# A nanobody against a DUF1508 domain-containing protein

Target, a DUF1508 domain-containing protein from Clostridiaceae: MAFFQVKLNPSGRFYFVFCHQEDFSMVSRSYADRAQLEESIVQLRKFSDLYEIIDRHPPAFYPCFLIHKECSGQVFFQAYGLKGDLIMTSMPFHTLAECQKAIAALKQRAKDSKVQDLT

Starting nanobody, numbered sequentially rather than by an antibody scheme: DVQLQESGGGSVQAGGSLTLSCTASGLINGLATMGWYRQAPGKERELIATIRYNGKTYYKDSVQGRFIITRDNTGDNTKSTVTLQMNRLKPEDTAVYYCNTFDQASARFTWGQGTRVTVSS

Modelled complex:
Amino acid sequence: MAFFQVKLNPSGRFYFVFCHQEDFSMVSRSYADRAQLEESIVQLRKFSDLYEIIDRHPPAFYPCFLIHKECSGQVFFQAYGLKGDLIMTSMPFHTLAECQKAIAALKQRAKDSKVQDLT
Amino acid sequence: DVQLQESGGGSVQAGGSLTLSCTASGLINGLATMGWYRQAPGKERELIATIRYNGKTYYKDSVQGRFIITRDNTGDNTKSTVTLQMNRLKPEDTAVYYCNTFDQASARFTWGQGTRVTVSS
């Protein structure tokens, strides 16, 4: 099961989480305006399947999924939207393969994922 | 900024037990993955165990069944304590154990200073 959850943080700003079963999660940046948050969710649902996957920093293209490889061996990715704005950051993965599989799952599932309002 | 406070460790005979503790504060939204890595002399740092904000755990095969990681979140999810119960310790478990936190909201890794564990045969 894959879904988005919309929440408020302690400072009163909106954010969302994308959850794919119990496999992985992603957390959005914070938003002052709920409409901007909803626009980001729509962007992921409609267009993330077309995002390019990039592992060089800074990315030459937007929108994209940007892979970060840490010297510890941990790997995570971020989603950047059409304007080069950060949308979401994933949890860390133990291998590049796990990270790539999570990106593929997001691309496949986002369009059909329900949005839960927990504000 | 995330701050870590580690405790526990020390020396123990083989077959004994030790508990490590790590408290992370300054978390954003409580959505952090926490855990331990260890590094023995002359070896690479290796992942031992992690626990997600939702309680899901991962263990390296060599410690599965002997080590138990648990997590307690407090307050408004800005503070989290993880505990690593290490049972039936072996000399090959001798290492410096590092607490590690990844806060997804800030995309920031934070490492502890390390806690020495010595297991004598």
């Amino acid at each position: 099961m894959a879904f988005f959850q919309v929440k408020l943080n302690p400072s009163g700003r909106f954010y969302f989480v994308f959850c794919h079963q119990e496999d992985f999660s992603m957390v959005s940046r914070s938003y002052a305006d709920r409409a901007q948050l909803e626009e980001s969710i729509v962007q992921l649902r409609k267009f993330s399947d077309l995002y390019e996957i990039i592992d060089r920093h800074p990315p030459a293209f937007y929108p994209c999924f940007l892979i970060h490889k840490e010297c510890s061996g941990q790997v995570f990715f971020q989603a950047y939207g059409l304007k080069g704005d950060l949308i979401m950051t994933s949890m860390p993965f133990h291998t590049l393969a796990e990270c790539q599989k999570a990106i593929a799952a997001l691309k496949q599932r986002a369009k059909d994922s329900k949005v839960q309002d927990l504000t | 900024d995330v701050q870590l406070q580690e405790s526990g460790g020390g020396s123990v005979q083989a077959g004994g037990s030790l508990t490590l503790s790590c408290t992370a504060s300054g978390l954003i939204n409580g959505l952090a993955t926490m855990g331990w890595y260890r590094q023995a002399p002359g070896k690479e740092r290796e992942l031992i165990a992690t626990i997600r904000y939702n309680g899901k755990t991962y263990y390296k095969d060599s410690v599965q069944g002997r080590f138990i990681i648990t997590r307690d979140n407090t307050g408004d999810n800005t503070k989290s304590t993880v505990t690593l119960q290490m049972n039936r310790l072996k000399p090959e478990d001798t290492a410096v154990y590092y607490c590690n936190t990844f806060d997804q909201a800030s995309a920031r890794f934070t490492w502890g200073q390390g806690t020495r564990v010595t297991v004598s045969s």

Every structure and binding effect here is a computer prediction, not a measurement.

## CDR2 and CDR3

Suppose Y58Q/A105I were introduced into the starting binder, our first baseline. What would happen to its predicted binding?

Result: Probably little change, so the baseline stays. In CDR2, Q58 rests against target H94 as the tyrosine did and adds hydrogen bonds to H94 and E98. In CDR3, I105 presses on target V27, which alanine only grazed. Meanwhile, binder N29 loses target Y15 and binder F102 loses target M91, so gains and losses may cancel.

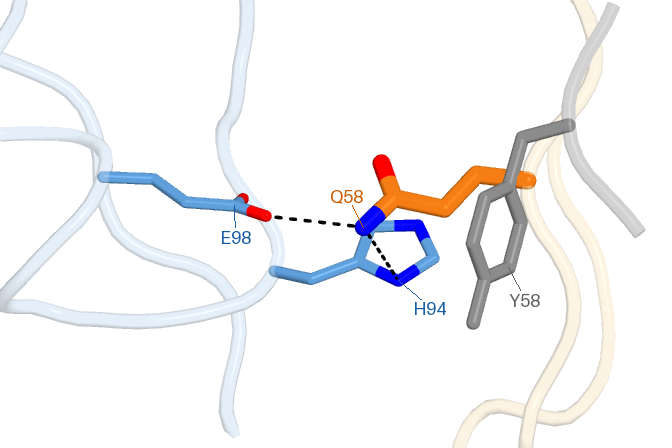
Y58Q beside target H94 and E98, with the old side chain gray, the new one orange and target residues blue. In every panel, a dashed line is a polar contact in that particular model; only those that persist from model to model count as bonds in the text.

Is the Q104K/A107H/F109N mutant predicted to bind the target more weakly than the baseline, or more strongly?

Result: Far more weakly, most likely, and the model cannot place it reliably. All three substitutions are in CDR3. In the baseline, Q104 hydrogen-bonds to target S25 and the T89 backbone, A107 touches target F76, and F109 lies against target E70, Q74, F76 and P92. Charge, bulk and a lost ring could each disturb this fit.

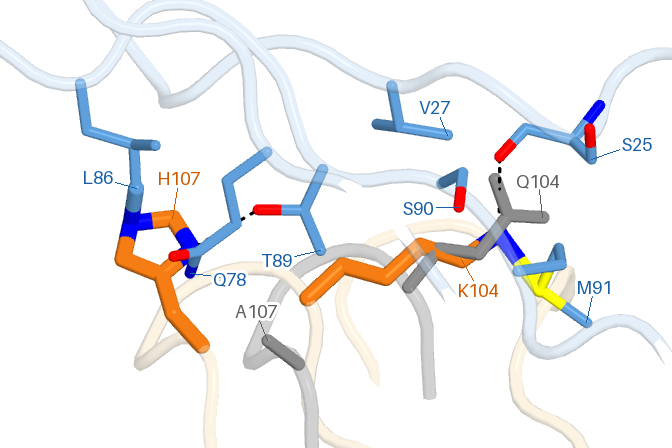
Q104K/A107H with target S25, V27, Q78 and T89 to M91.

What is the impact of R52T/F109Y on computed binding strength?

Result: Predicted binding strength decreases. In CDR2, R52 hydrogen-bonded to the backbone of target D23 and leaned on M91, whereas the shorter threonine only brushes M91. Y109 keeps target E70 and F76 but loses Q74 and P92. Either the lost reach or the added hydroxyl could be responsible.

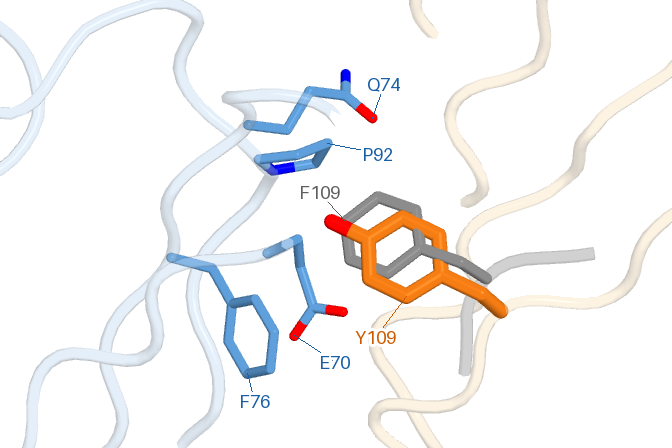
F109Y with target E70, Q74, F76 and P92.

In the computational model, does T50N/R52Q/A107G tighten or loosen the complex?

Result: It loosens the modelled complex. Q52 keeps the contact with target M91 but not the bond to the D23 backbone. G107 gives up most of alanine's contact with target F76, and CDR2 residue 50 has little contact as either threonine or asparagine. This mutant and the previous one both lose arginine's hydrogen bond, which suggests that it matters.

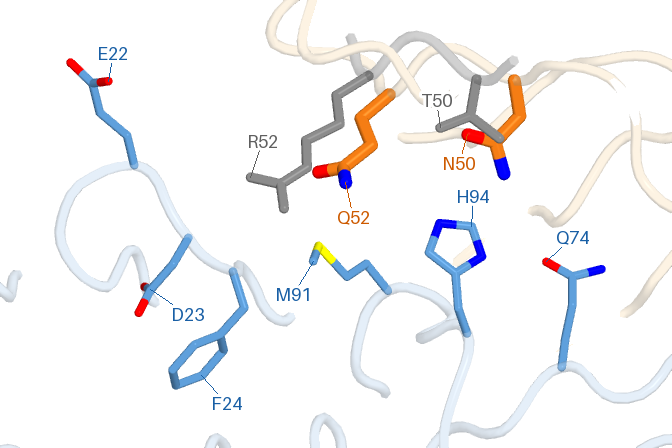
T50N/R52Q with target E22 to F24, Q74, M91 and H94.

## CDR1 and CDR3 along the target's strands

Suppose the binder carried N29F/F109L. How would its modelled binding respond?

Result: It would probably weaken sharply. In CDR1, F29 keeps asparagine's contact with target Y15 and adds V27. L109, however, only skims target E70, S72 and Q74 and leaves F76 and P92. Leucine is hydrophobic too, but it seems unable to cover the surface that a flat ring does.

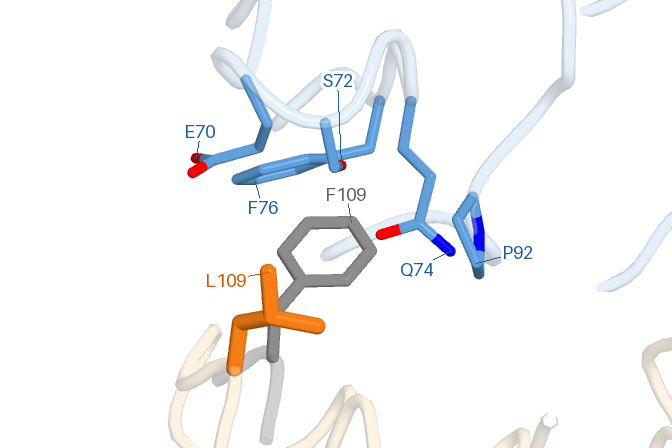
F109L with target E70, S72, Q74, F76 and P92.

Is L31Y/D103E/A107G predicted to bind more weakly or more strongly than the baseline?

Result: More strongly, most likely, and this mutant becomes the baseline. In CDR1, L31 touched only target V27. Y31 spreads across Y15, V17, F24 and V27 and hydrogen-bonds to K7, pairing a ring with a hydrophobic patch and a hydroxyl with its polar edge. Binder framework residue T78 also meets target P10.

CDR3 residue 103 has no lasting contact before or after, and G107 trades target F76 for faint contact with Q78 and T89. Y31 is therefore the likeliest source of the gain, though it is not tested alone.

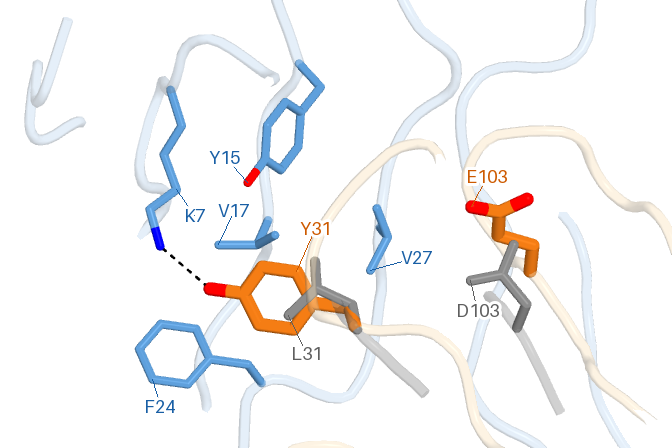
L31Y/D103E, with target K7, Y15, V17, F24 and V27 shown.

How does Y58F/G107S affect computed binding strength?

Result: Predicted binding strength increases, and both substitutions join the baseline. F58 sits against target H94 much as tyrosine did. S107 hydrogen-bonds to target Q78 and T89, which glycine hardly reached, so a small hydroxyl side chain appears to suit these polar strand residues. Hydrogen bonds from binder N100 to target Q74 and from binder Q104 to target S25 also return.

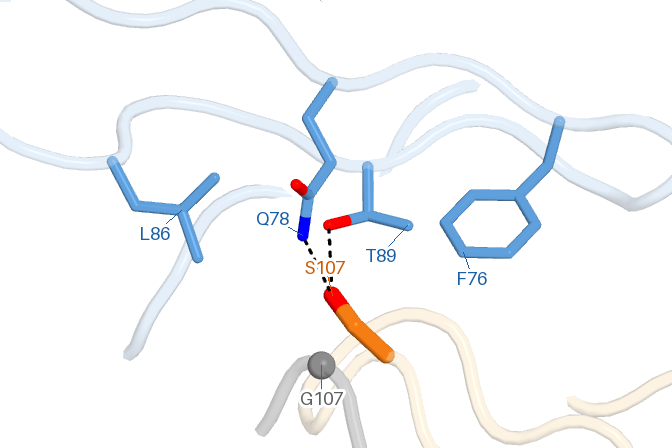
G107S with target F76, Q78, L86 and T89.

In the model, does Y31G/F109L make the complex tighter or looser?

Result: The modelled complex is much looser, with no dependable binding arrangement to inspect. Glycine removes the side chain that covered target Y15, V17 and V27 and bonded to K7. Leucine replaces the ring that lay on target E70, Q74 and F76. Losing aromatic contacts in two loops at once plausibly explains the drop.

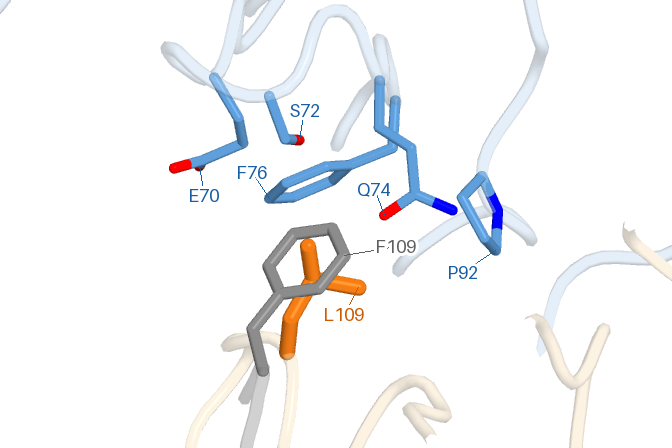
F109L beside target E70, S72, Q74, F76 and P92.

Suppose Y53N/Q104F were introduced. What would happen to predicted binding?

Result: It would likely become much weaker. F104 fits against target V27, T89, S90 and M91, but its ring cannot replace glutamine's hydrogen bonds to S25 and the nearby backbone. In CDR2, N53 loses tyrosine's contact with target S25 and only grazes F24. A new salt bridge from binder R52 to target D23, replacing the backbone bond, does not appear to compensate.

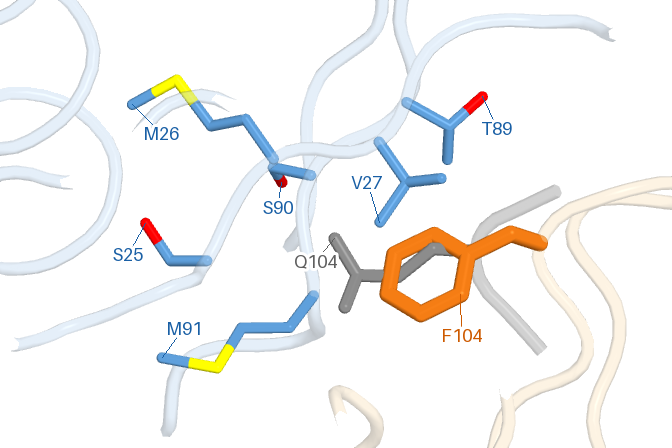
Q104F with target S25 to V27 and T89 to M91.

Is the N29I/Q104S/S107Q mutant expected to be a weaker or a stronger binder than the baseline?

Result: A far weaker one, most likely. S104 bonds to the backbone of target S90 but no longer reaches S25 or M91. Q107 keeps the hydrogen bond to target Q78 and only rests against T89. I29 leaves target Y15, as does binder Y31, while binder I28 moves onto it. The loops seem to resettle, so no single substitution can be blamed.

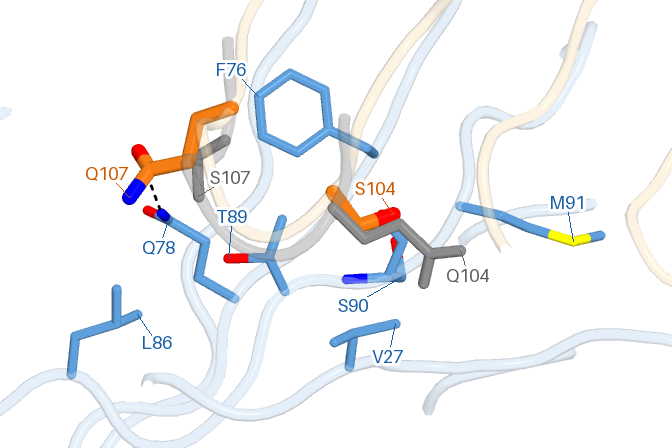
Q104S/S107Q with target V27, F76, Q78, L86 and T89 to M91.

## Around the target's E22–S25 loop and P92

What effect does Y53F/K56D have on computed binding strength?

Result: Predicted binding strength falls. F53 lacks only tyrosine's hydroxyl, yet it loses target S25 and makes no lasting contact. Binder R52 and Q104 also lose their bonds to the target's D23 backbone and S25, respectively. CDR2 residue 56 is only loosely in touch with target E22 either way, but aspartate may be repelled by this acidic loop.

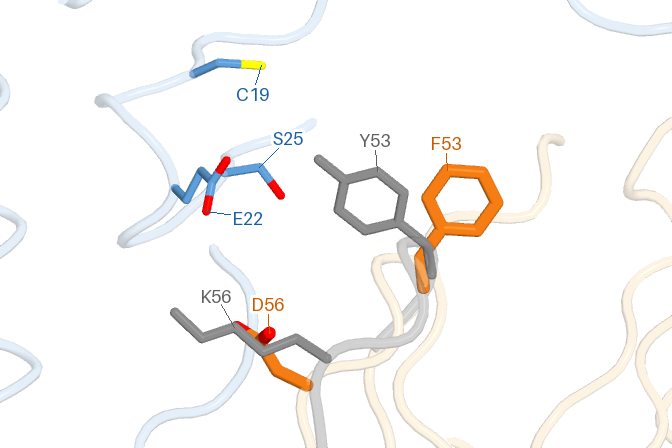
Y53F/K56D with target C19, E22 and S25.

Does N29R/F102L tighten or loosen the modelled complex?

Result: It is predicted to loosen it greatly, and the binder has no trustworthy placement. In the baseline, N29 touches target Y15, and F102 in CDR3 spans target F76, T89 and P92. A long, charged side chain at the first site or a smaller one at the second could be at fault.

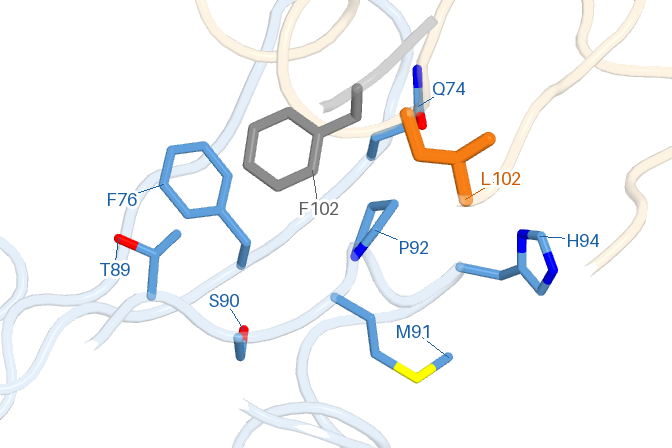
F102L, laid onto the baseline's pose, with target Q74, F76, T89 to P92 and H94.

Suppose the binder carried Y53D/F102L instead. What would happen?

Result: Binding would be expected to weaken. L102 keeps target F76 and P92 and swaps T89 for M91, while binder F109 slips off F76. D53 loses target S25 and brings negative charge toward the acidic loop. Because the drop is milder than with N29R/F102L, leucine alone probably does not explain that larger loss.

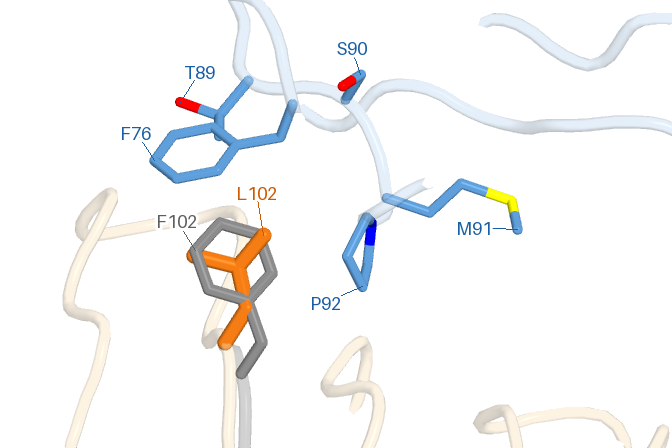
F102L with target F76 and T89 to P92.

Is T33V/F58Y predicted to bind more weakly or more strongly than the baseline?

Result: More strongly, most likely, and it becomes the baseline. In CDR1, V33 touches target P92 as threonine did, but a methyl in place of a hydroxyl may better suit proline's nonpolar ring. Y58 restores the original residue against target H94.

Elsewhere, binder R52 exchanges its backbone bond for a salt bridge with target D23, and binder Y31 regains target F24. Binder N100 loses its bond to target Q74, so that bond seems dispensable. Neither substitution is tested alone.

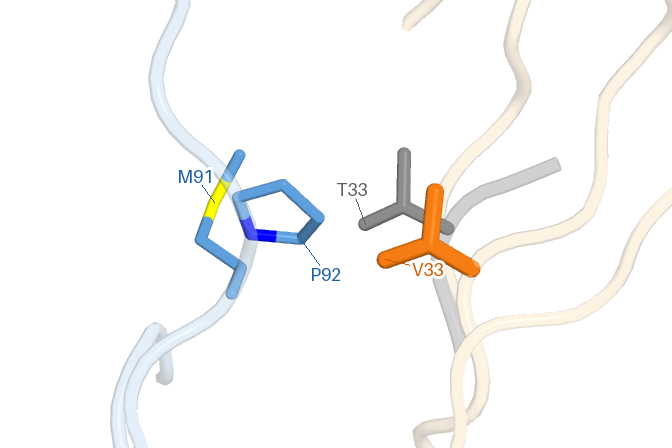
T33V with target M91 and P92.

What does Y31Q/R52K/F102L do to computed binding strength?

Result: Predicted binding strength drops steeply, and no reliable complex emerges. Q31 lacks the ring that covered the target's patch around Y15, and L102 lacks the one between target F76 and P92. K52 keeps a positive charge for target D23 but not arginine's broad bonding group. Their separate effects cannot be told apart.

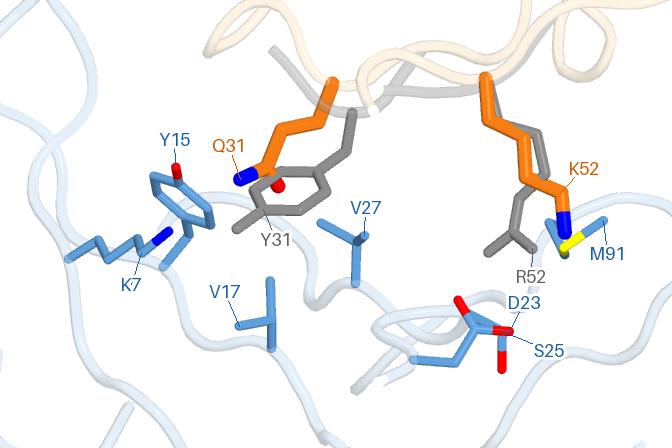
Y31Q/R52K, laid onto the baseline's pose, with target K7, Y15, V17, D23, S25, V27 and M91.

In the computational model, is the complex tighter or looser with Y53R/A105N?

Result: The modelled complex is much looser. In this baseline, Y53 lies against target F24 and hydrogen-bonds to its backbone and to D23. R53 makes no lasting contact, despite the acidic residues nearby. N105 gains a hydrogen bond to target S30, which alanine only brushed, but this apparently cannot offset the loss. Binder framework residue D76 also leaves target P10.

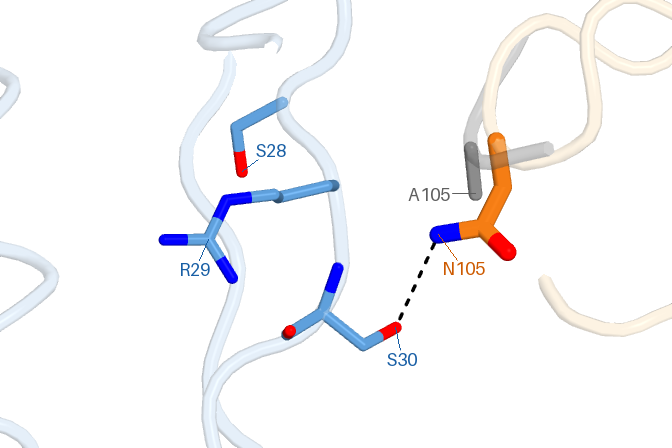
A105N with target S28, R29 and S30.

## The whole interface

The best design carries L31Y/T33V/D103E/A107S relative to the start. It is predicted to bind far better, and its modelled interface is confident.

Its sequence: DVQLQESGGGSVQAGGSLTLSCTASGLINGYAVMGWYRQAPGKERELIATIRYNGKTYYKDSVQGRFIITRDNTGDNTKSTVTLQMNRLKPEDTAVYYCNTFEQASSRFTWGQGTRVTVSS

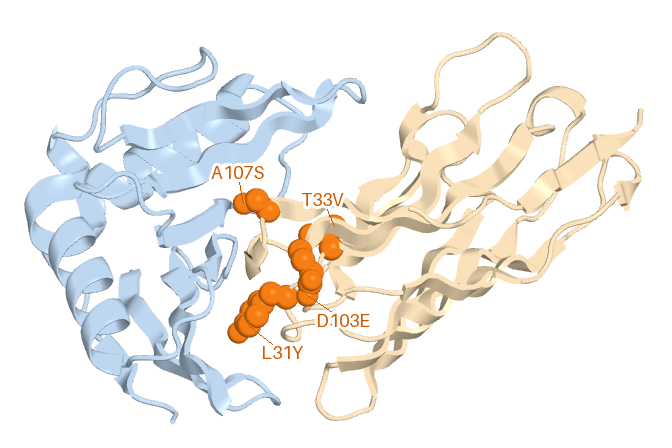
The final complex, with the target pale blue, the binder pale orange and side chains that differ from the start as orange spheres.

What does this target want from a binder?

Since substitutions always come in groups, preferences at single positions are inferred. In CDR1, the predictions favor tyrosine at 31, covering target Y15, V17, F24 and V27 and bonding to K7, and valine at 33 against target P92. In CDR2, they favor R52 and Y53 at the target's D23–F24 loop, with a ring at 58 against target H94, although glutamine there also seems tolerated.

In CDR3, they favor phenylalanine at 102 on target F76, T89 and P92, glutamine at 104 beside V27 and T89, and serine at 107 bonding to Q78 and T89. They also favor keeping F109, though it retains only target E70 in the final model.

The predictions argue against shrinking the rings at binder positions 31, 102 and 109, replacing R52, Y53 or Q104, and bringing acidic residues toward target E22 and D23. Every mutant that replaces binder N29 also fares badly, though always alongside another suspect substitution. New hydrogen bonds, such as those from binder positions 58 and 105, bring no predicted gain in mutants that lose other contacts.